The target is a DUF4286 domain-containing protein from Bacteroidota.

Target sequence: MIVFNTTFHIDETLQDEFIEYILQEFIPMSTKSGILTSARFARIYGSNKDEGLSFAMEFQVETIELLEKWNKEESNYVYNLLMDKFKEKLVGFSTVLQTIDY

Starting nanobody, numbered sequentially along the chain: QVQLQESGGGLVQAGGSLRLSCAASGSSIDFINMGWYRQAPGKEREFVAAIDILGWTKYADSVKGRFTISRDNAKNTVYLQMNSLKPEDTAVYYCAVPRGYGRGADYWGQGTQVTVSS

Predicted structure:
């Protein structure tokens, strides 16, 4: 199982608008093809010590090859819309994780 | 396990430019975050720039607007374009696979010296 996580940082004044966009637009667009599933969106406690300016956006994907397909075919469209809406006020950092079974 | 080899360092006058390269081998960098760190004599190693698997970038405040990190996954290579160089940019520059947002990394290159003269 592959986990695709992005940590977002957004200006506090845009927090409500950002949350609404992620829930109403970004997650539905990102999962439309069924490659990314099991969306999990959360505020990161303790980050920056100034009231949760960071968020975790997590998806699951069955294989790294499927994530490559999604990244090649869909990611630019979804992230360009996100960047067009929030511009320089939003930064992100993505990480790909492989779950360890036990 | 990835191996990292930096190149492109050297001596340059203040206001000049340099482009550092980091060639990766042993593993594809397609799904690995990459970064640059630097260490000046007598100082701790510090974060310079990172680029994630989607091309999102993060910069230290001291280099923002002057340095640009990029990646060419087809060549398995990461770059640091350094413009408007200042004497305080003098350091050994390291390519790395960051362990997160701290100073630590899982893998380091050997480093390349950048010297900026006035």
């Amino acid at each position: 199982m592959i986990v695709f996580n992005t940590t977002f940082h957004i200006d506090e004044t845009l927090q409500d608008e950002f949350i609404e966009y992620i829930l109403q637009e970004f997650i539905p667009m990102s999962t439309k093809s069924g490659i990314l599933t099991s969306a999990r969106f959360a505020r990161i406690y303790g980050s920056n010590k100034d009231e949760g300016l960071s968020f975790a956006m997590e998806f699951q994907v069955e294989t790294i090859e499927l994530l490559e397909k999604w990244n090649k075919e869909e990611s630019n469209y979804v992230y360009n819309l996100l960047m067009d809406k929030f511009k320089e006020k939003l930064v992100g950092f993505s990480t790909v994780l492989q779950t360890i079974d036990y | 396990q990835v191996q990292l080899q930096e190149s492109g360092g050297g001596l340059v006058q203040a206001g000049g430019s340099l482009r550092l390269s980091c060639a990766a081998s042993g593993s594809s960098i397609d799904f690995i975050n990459m970064g640059w760190y630097r260490q000046a004599p007598g100082k701790e190693r510090e974060f310079v720039a990172a680029i994630d698997i989607l091309g999102w970038t993060k910069y230290a405040d001291s280099v923002k607007g002057r340095f640009t990190i990029s990646r060419d996954n087809a060549k398995n290579t990461v770059y640091l374009q350094m413009n408007s160089l200042k004497p305080e940019d003098t350091a050994v520059y390291y390519c790395a696979v960051p362990r997160g947002y701290g100073r630590g990394a899982d893998y380091w290159g050997q480093g390349t010296q950048v010297t900026v003269s006035s």

Every structure and binding outcome here is a computer prediction, not a measurement.

The first trial changes the binder's phenylalanine 31 to leucine and asparagine 33 to lysine in CDR1, and aspartate 52 to asparagine and leucine 54 to tyrosine in CDR2. This variant is predicted to fall behind the starting design, which stays. Neither has a reliable pose, so contacts offer no explanation.

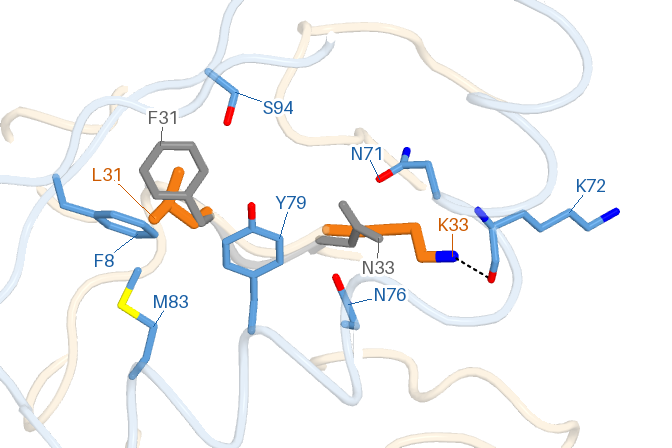
Phe31 to Leu and Asn33 to Lys near target Asn71, Tyr79 and Ser94, with old side chains gray, new ones orange and target residues blue. The close-ups each come from a single predicted structure, whose polar contacts are dashed; the text counts only contacts that most of the models share.

With tryptophan 56 to leucine in CDR2, the binder is predicted to bind less tightly than the start. The side chain shrinks and loses its rings, but without a dependable pose the cause is unclear.

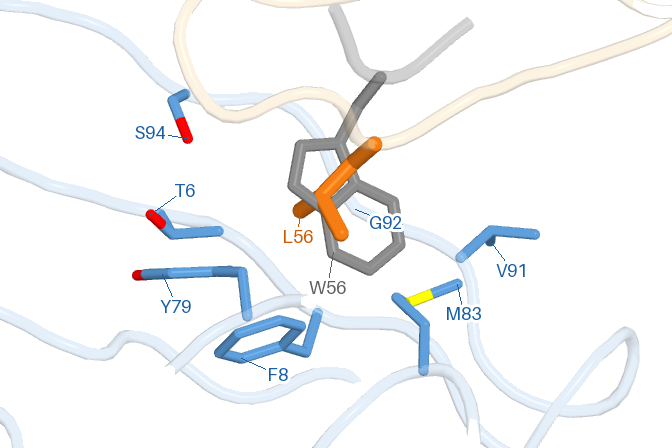
Trp56 to Leu near target Phe8, Tyr79 and Met83.

Relative to the start, isoleucine 53 to phenylalanine in CDR2 seems to favor complex formation in the model. A credible pose emerges, with the new ring against the target's strand residues Phe4, Ser94 and Val96. A broad nonpolar side chain probably anchors the loop on this largely hydrophobic patch. This becomes the best design so far.

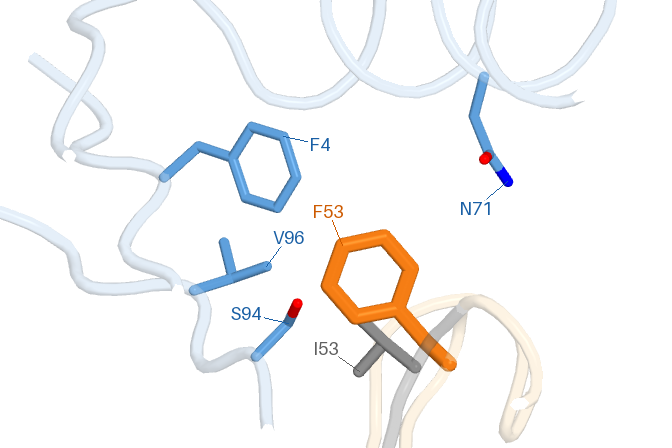
Ile53 to Phe near target Phe4, Ser94 and Val96.

Swap in asparagine 33 to aspartate and, in CDR3, tyrosine 101 to tryptophan, and the binder ends up weaker in the prediction. Both original residues touch the target's Phe93, and Asn33 hydrogen-bonds to its Ser94 backbone. The pose becomes uncertain, perhaps because aspartate lacks asparagine's hydrogen-bond donor, or because tryptophan is too bulky.

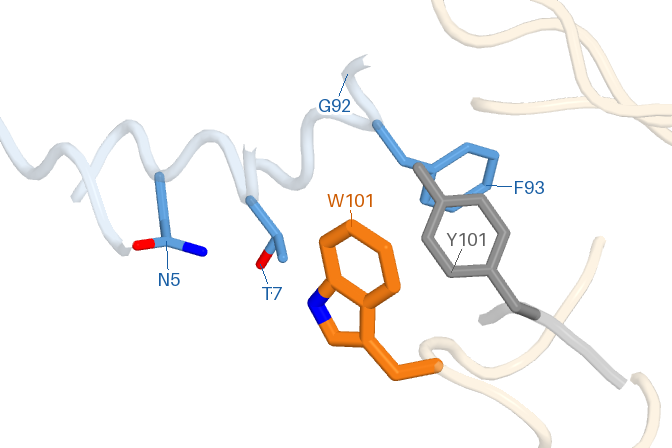
Tyr101 to Trp near target Thr7 and Phe93, overlaid on the earlier pose.

The next trial evaluates phenylalanine 31 to tyrosine with proline 98 to isoleucine in CDR3, which hurts predicted binding. Phe31 lies against the target's Ile64, Leu67, Glu68 and Val96, and Pro98 against its Phe93. The variant has no settled pose. Burying a hydroxyl among mostly nonpolar neighbors may be costly, though removing proline could also reshape CDR3.

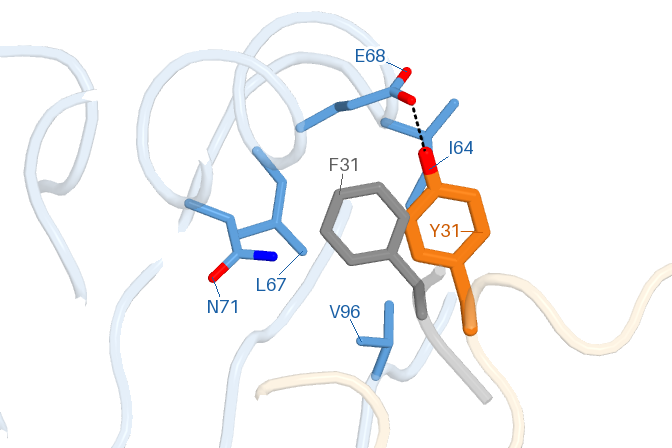
Phe31 to Tyr near target Ile64, Leu67 and Val96.

If aspartate 30 to arginine and phenylalanine 53 to tyrosine are tested, they should come out behind the best design so far. Asp30 sits near the target's similarly charged Glu68, so arginine looks attractive, yet the pose dissolves. The new hydroxyl at 53 may suit the target's Phe4 and Val96 poorly, but either replacement could be responsible.

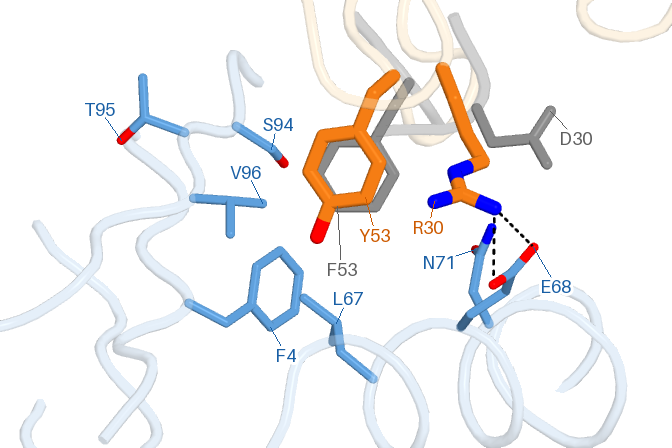
Phe53 to Tyr and Asp30 to Arg near target Phe4, Glu68 and Val96.

With leucine 54 to aspartate and glycine 100 to valine, the modelled binder holds the target far less tightly and has no trustworthy pose. Leu54 rests against the target's Phe4 and Tyr79, an unwelcoming setting for a charge. Gly100 only grazes the target's Phe93, but valine could restrict the loop.

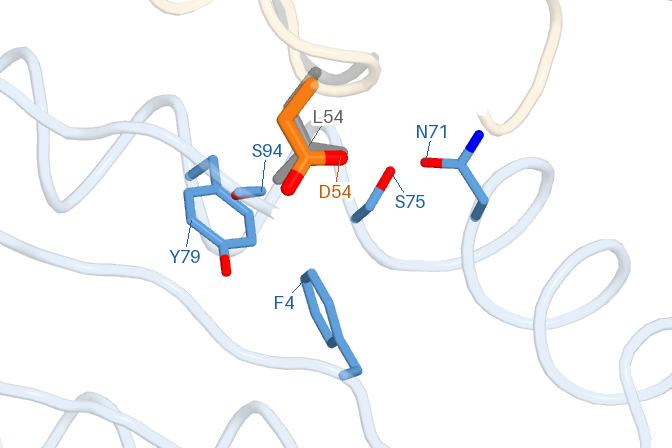
Leu54 to Asp near target Phe4 and Tyr79, overlaid on the earlier pose.

Tyrosine 101 to threonine seems to leave predicted complex formation about unchanged. Position 101 lets go of the target's Phe93, while the binder's Lys58 picks it up and Trp56 reaches target Phe8. The tyrosine ring thus looks dispensable. The best design so far still differs from the start only at Phe53.

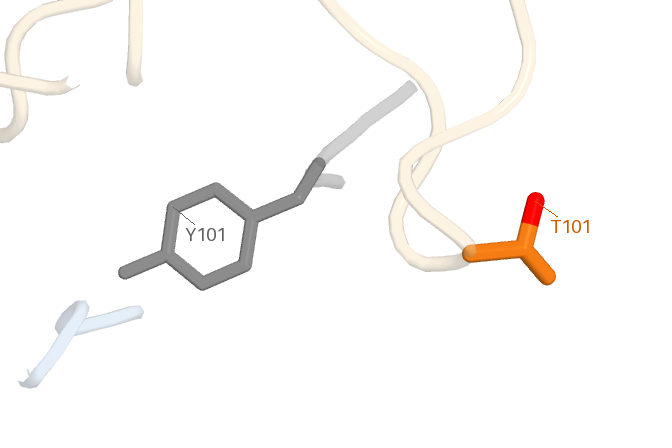
Tyr101 to Thr, with the old binder overlaid on the new pose.

Swap in phenylalanine 31 to glutamine and aspartate 52 to histidine, and the expected result is a much weaker binder with no clear pose. Asp52 hydrogen-bonds to both the backbone and side chain of the target's Ser94, a geometry that histidine may not reproduce. Glutamine, meanwhile, puts a polar amide where Phe31 covers hydrophobic residues.

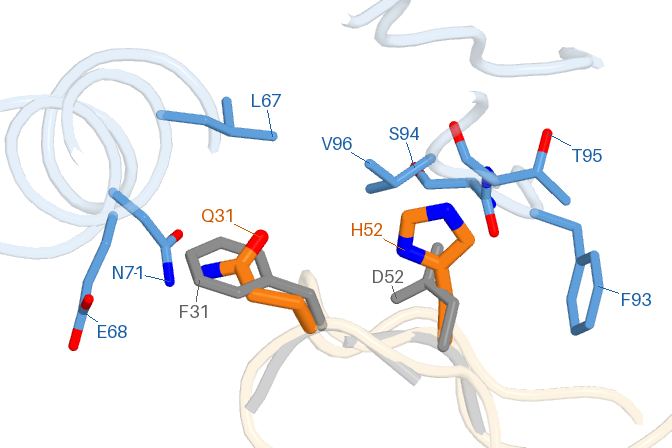
Phe31 to Gln and Asp52 to His near target Leu67 and Ser94, overlaid on the earlier pose.

Another trial evaluates serine 28 to phenylalanine with phenylalanine 31 to leucine, which helps predicted binding. Ser28 has no lasting contact, whereas Phe28 lies on the target's helix at Ile64, Glu65 and Glu68. Leu31 keeps target Ile64, Leu67 and Glu68 and trades Val96 for Asn71, while the binder's Asp30 now touches Glu68. Wider coverage of the helix plausibly explains the gain, and both replacements are kept.

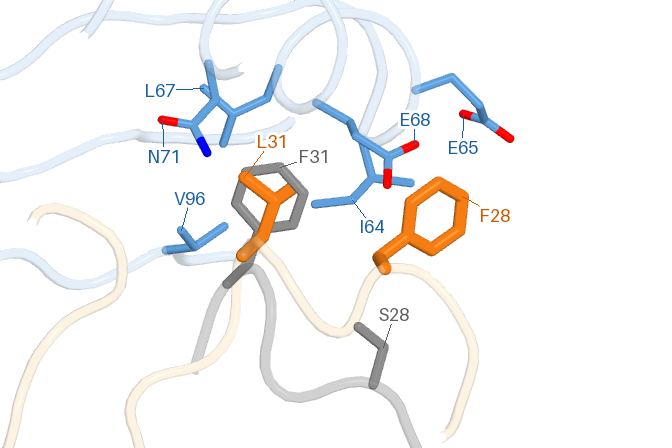
Ser28 to Phe and Phe31 to Leu near target Ile64, Glu65, Leu67 and Glu68.

If leucine 54 to valine and tryptophan 56 to phenylalanine are tested, they should come out ahead of the best design so far. Val54 still meets the target's Phe4 and Tyr79. Phe56 retains tryptophan's contacts with target Met83, Leu90, Val91 and Gly92 and adds Thr6, Phe8 and Tyr79, suggesting that the smaller pair fits better between helix and strands. The binder's Phe53 gains Thr95 and loses Asn71, and Asn33 leaves Phe93. Both replacements carry forward.

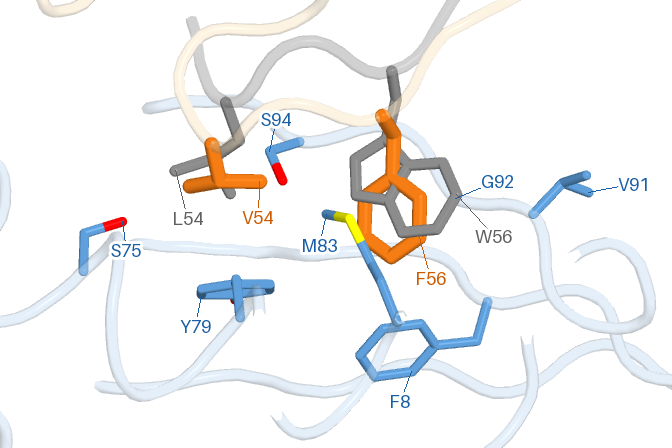
Leu54 to Val and Trp56 to Phe near target Phe8, Tyr79 and Met83.

With isoleucine 32 to leucine, proline 98 to valine, glycine 100 to aspartate and tyrosine 101 to glutamate, the binder is predicted to bind more tightly. At this stage, none of the four original residues touches the target consistently. Of the new ones only Glu101 does, at target Phe93, which the binder's Asn33 also regains. These modest changes do not fully explain the improvement, but all four replacements are kept.

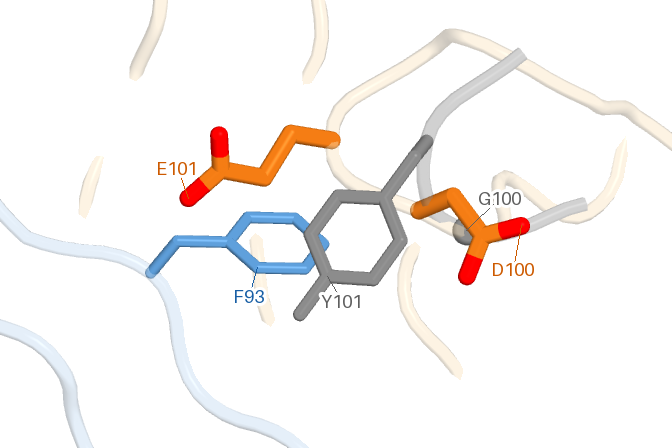
Gly100 to Asp and Tyr101 to Glu near target Phe93, with the old binder overlaid on the new pose.

Relative to the best design so far, aspartate 52 to leucine, phenylalanine 53 to tyrosine, valine 54 to phenylalanine and phenylalanine 56 to threonine seem to strongly disfavor the modelled complex. No reliable pose survives. Leucine's side chain cannot hydrogen-bond to target Ser94, and threonine is probably too small to replace Phe56's extensive packing. The additions at 53 and 54 may also crowd target Phe4, so the blame cannot be divided.

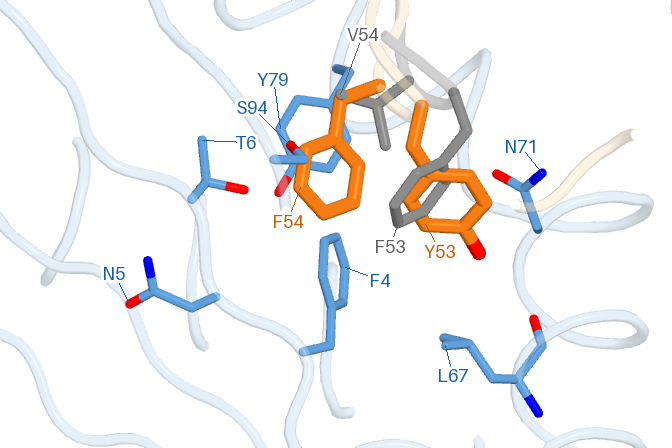
Phe53 to Tyr and Val54 to Phe near target Phe4 and Tyr79, overlaid on the earlier pose.

Swap in lysine 58 to arginine and arginine 103 to leucine, and the binder ends up stronger in the prediction. Lys58 has no persistent contact in this design, but Arg58 hydrogen-bonds to the target's Gly92 backbone, perhaps thanks to its longer reach. Position 103 makes no steady contact either way. Elsewhere, the binder's Val98 meets target Phe93, and Glu101 touches and hydrogen-bonds to target His9. Both replacements carry forward.

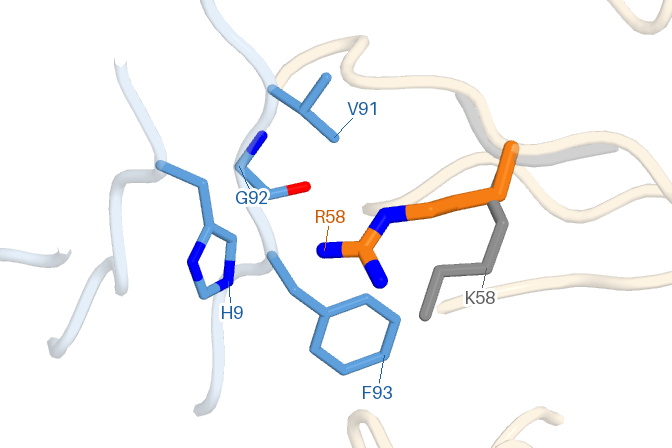
Lys58 to Arg near target His9, Gly92 and Phe93.

The next trial evaluates aspartate 30 to histidine with glycine 55 to aspartate, which hurts predicted binding badly. His30 keeps the backbone hydrogen bond to target Asn71 and removes the like-charge pairing with Glu68, but also loses the packing there. Gly55 merely brushes target Met83, and Asp55 brushes Met83 and Asn76. The binder's Arg58 loses its bond to Gly92, hinting that CDR2 may need glycine's flexibility, although neither replacement is tested alone.

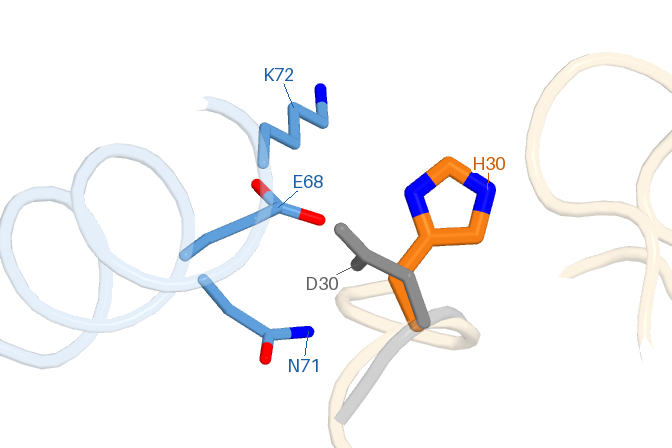
Asp30 to His near target Glu68, Asn71 and Lys72.

If phenylalanine 28 to arginine and leucine 31 to asparagine are tested, they should come out far behind the best design so far. Arg28 gives up target Ile64 and Glu65 and scarcely reaches Glu68, despite their opposite charges. Asn31 loses target Asn71 and sets a polar group against Ile64 and Leu67, while the binder's Arg58 again loses its hydrogen bond. This helix face appears to prefer nonpolar cover to a complementary charge.

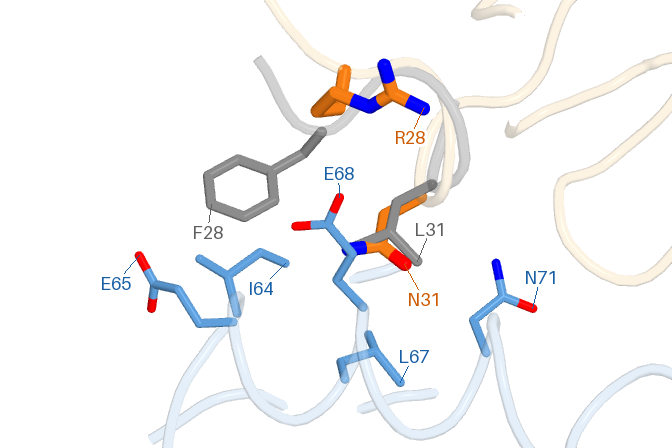
Phe28 to Arg and Leu31 to Asn near target Ile64, Leu67 and Glu68.

The best design overall is the one that added Arg58 and Leu103. It has a confidently modelled interface and is predicted to bind far better than the start.

Final sequence: QVQLQESGGGLVQAGGSLRLSCAASGSFIDLLNMGWYRQAPGKEREFVAAIDFVGFTRYADSVKGRFTISRDNAKNTVYLQMNSLKPEDTAVYYCAVVRDEGLGADYWGQGTQVTVSS

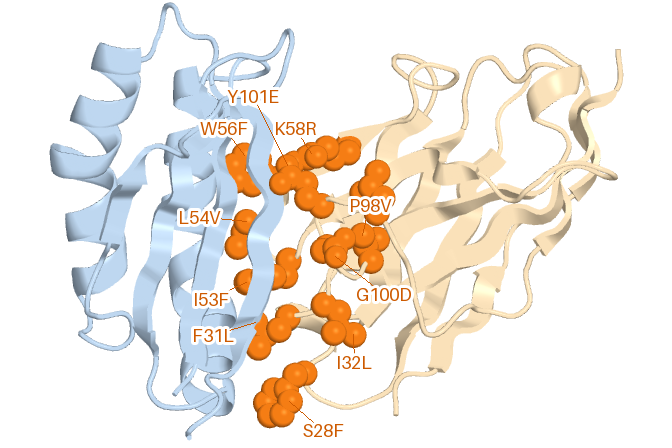
The final complex, with the target pale blue, the binder pale orange and side chains that differ from the start as orange spheres.

The predictions favor a binder that covers the target's helices and strands with well-fitted nonpolar side chains. Phenylalanine at 53, over target Phe4 and Val96, has the clearest individual support. Valine at 54 and phenylalanine at 56 extend that cover toward target Tyr79, Phe8 and Met83, while phenylalanine at 28 and leucine at 31 cover the helix around Ile64.

Polar groups are favored where they have specific partners: binder Asn33 and Asp52 with target Ser94, Arg58 with the Gly92 backbone, and Glu101 with His9. The predictions argue against polar or charged side chains at 28, 31 and 54, tyrosine at 53, nonaromatic residues at 56, and disturbing Asp52 or Gly55. Nor does replacing Asp30 to relieve its charge repulsion bring a gain. Most of these cautions come from combined replacements, so they are less certain for any single position.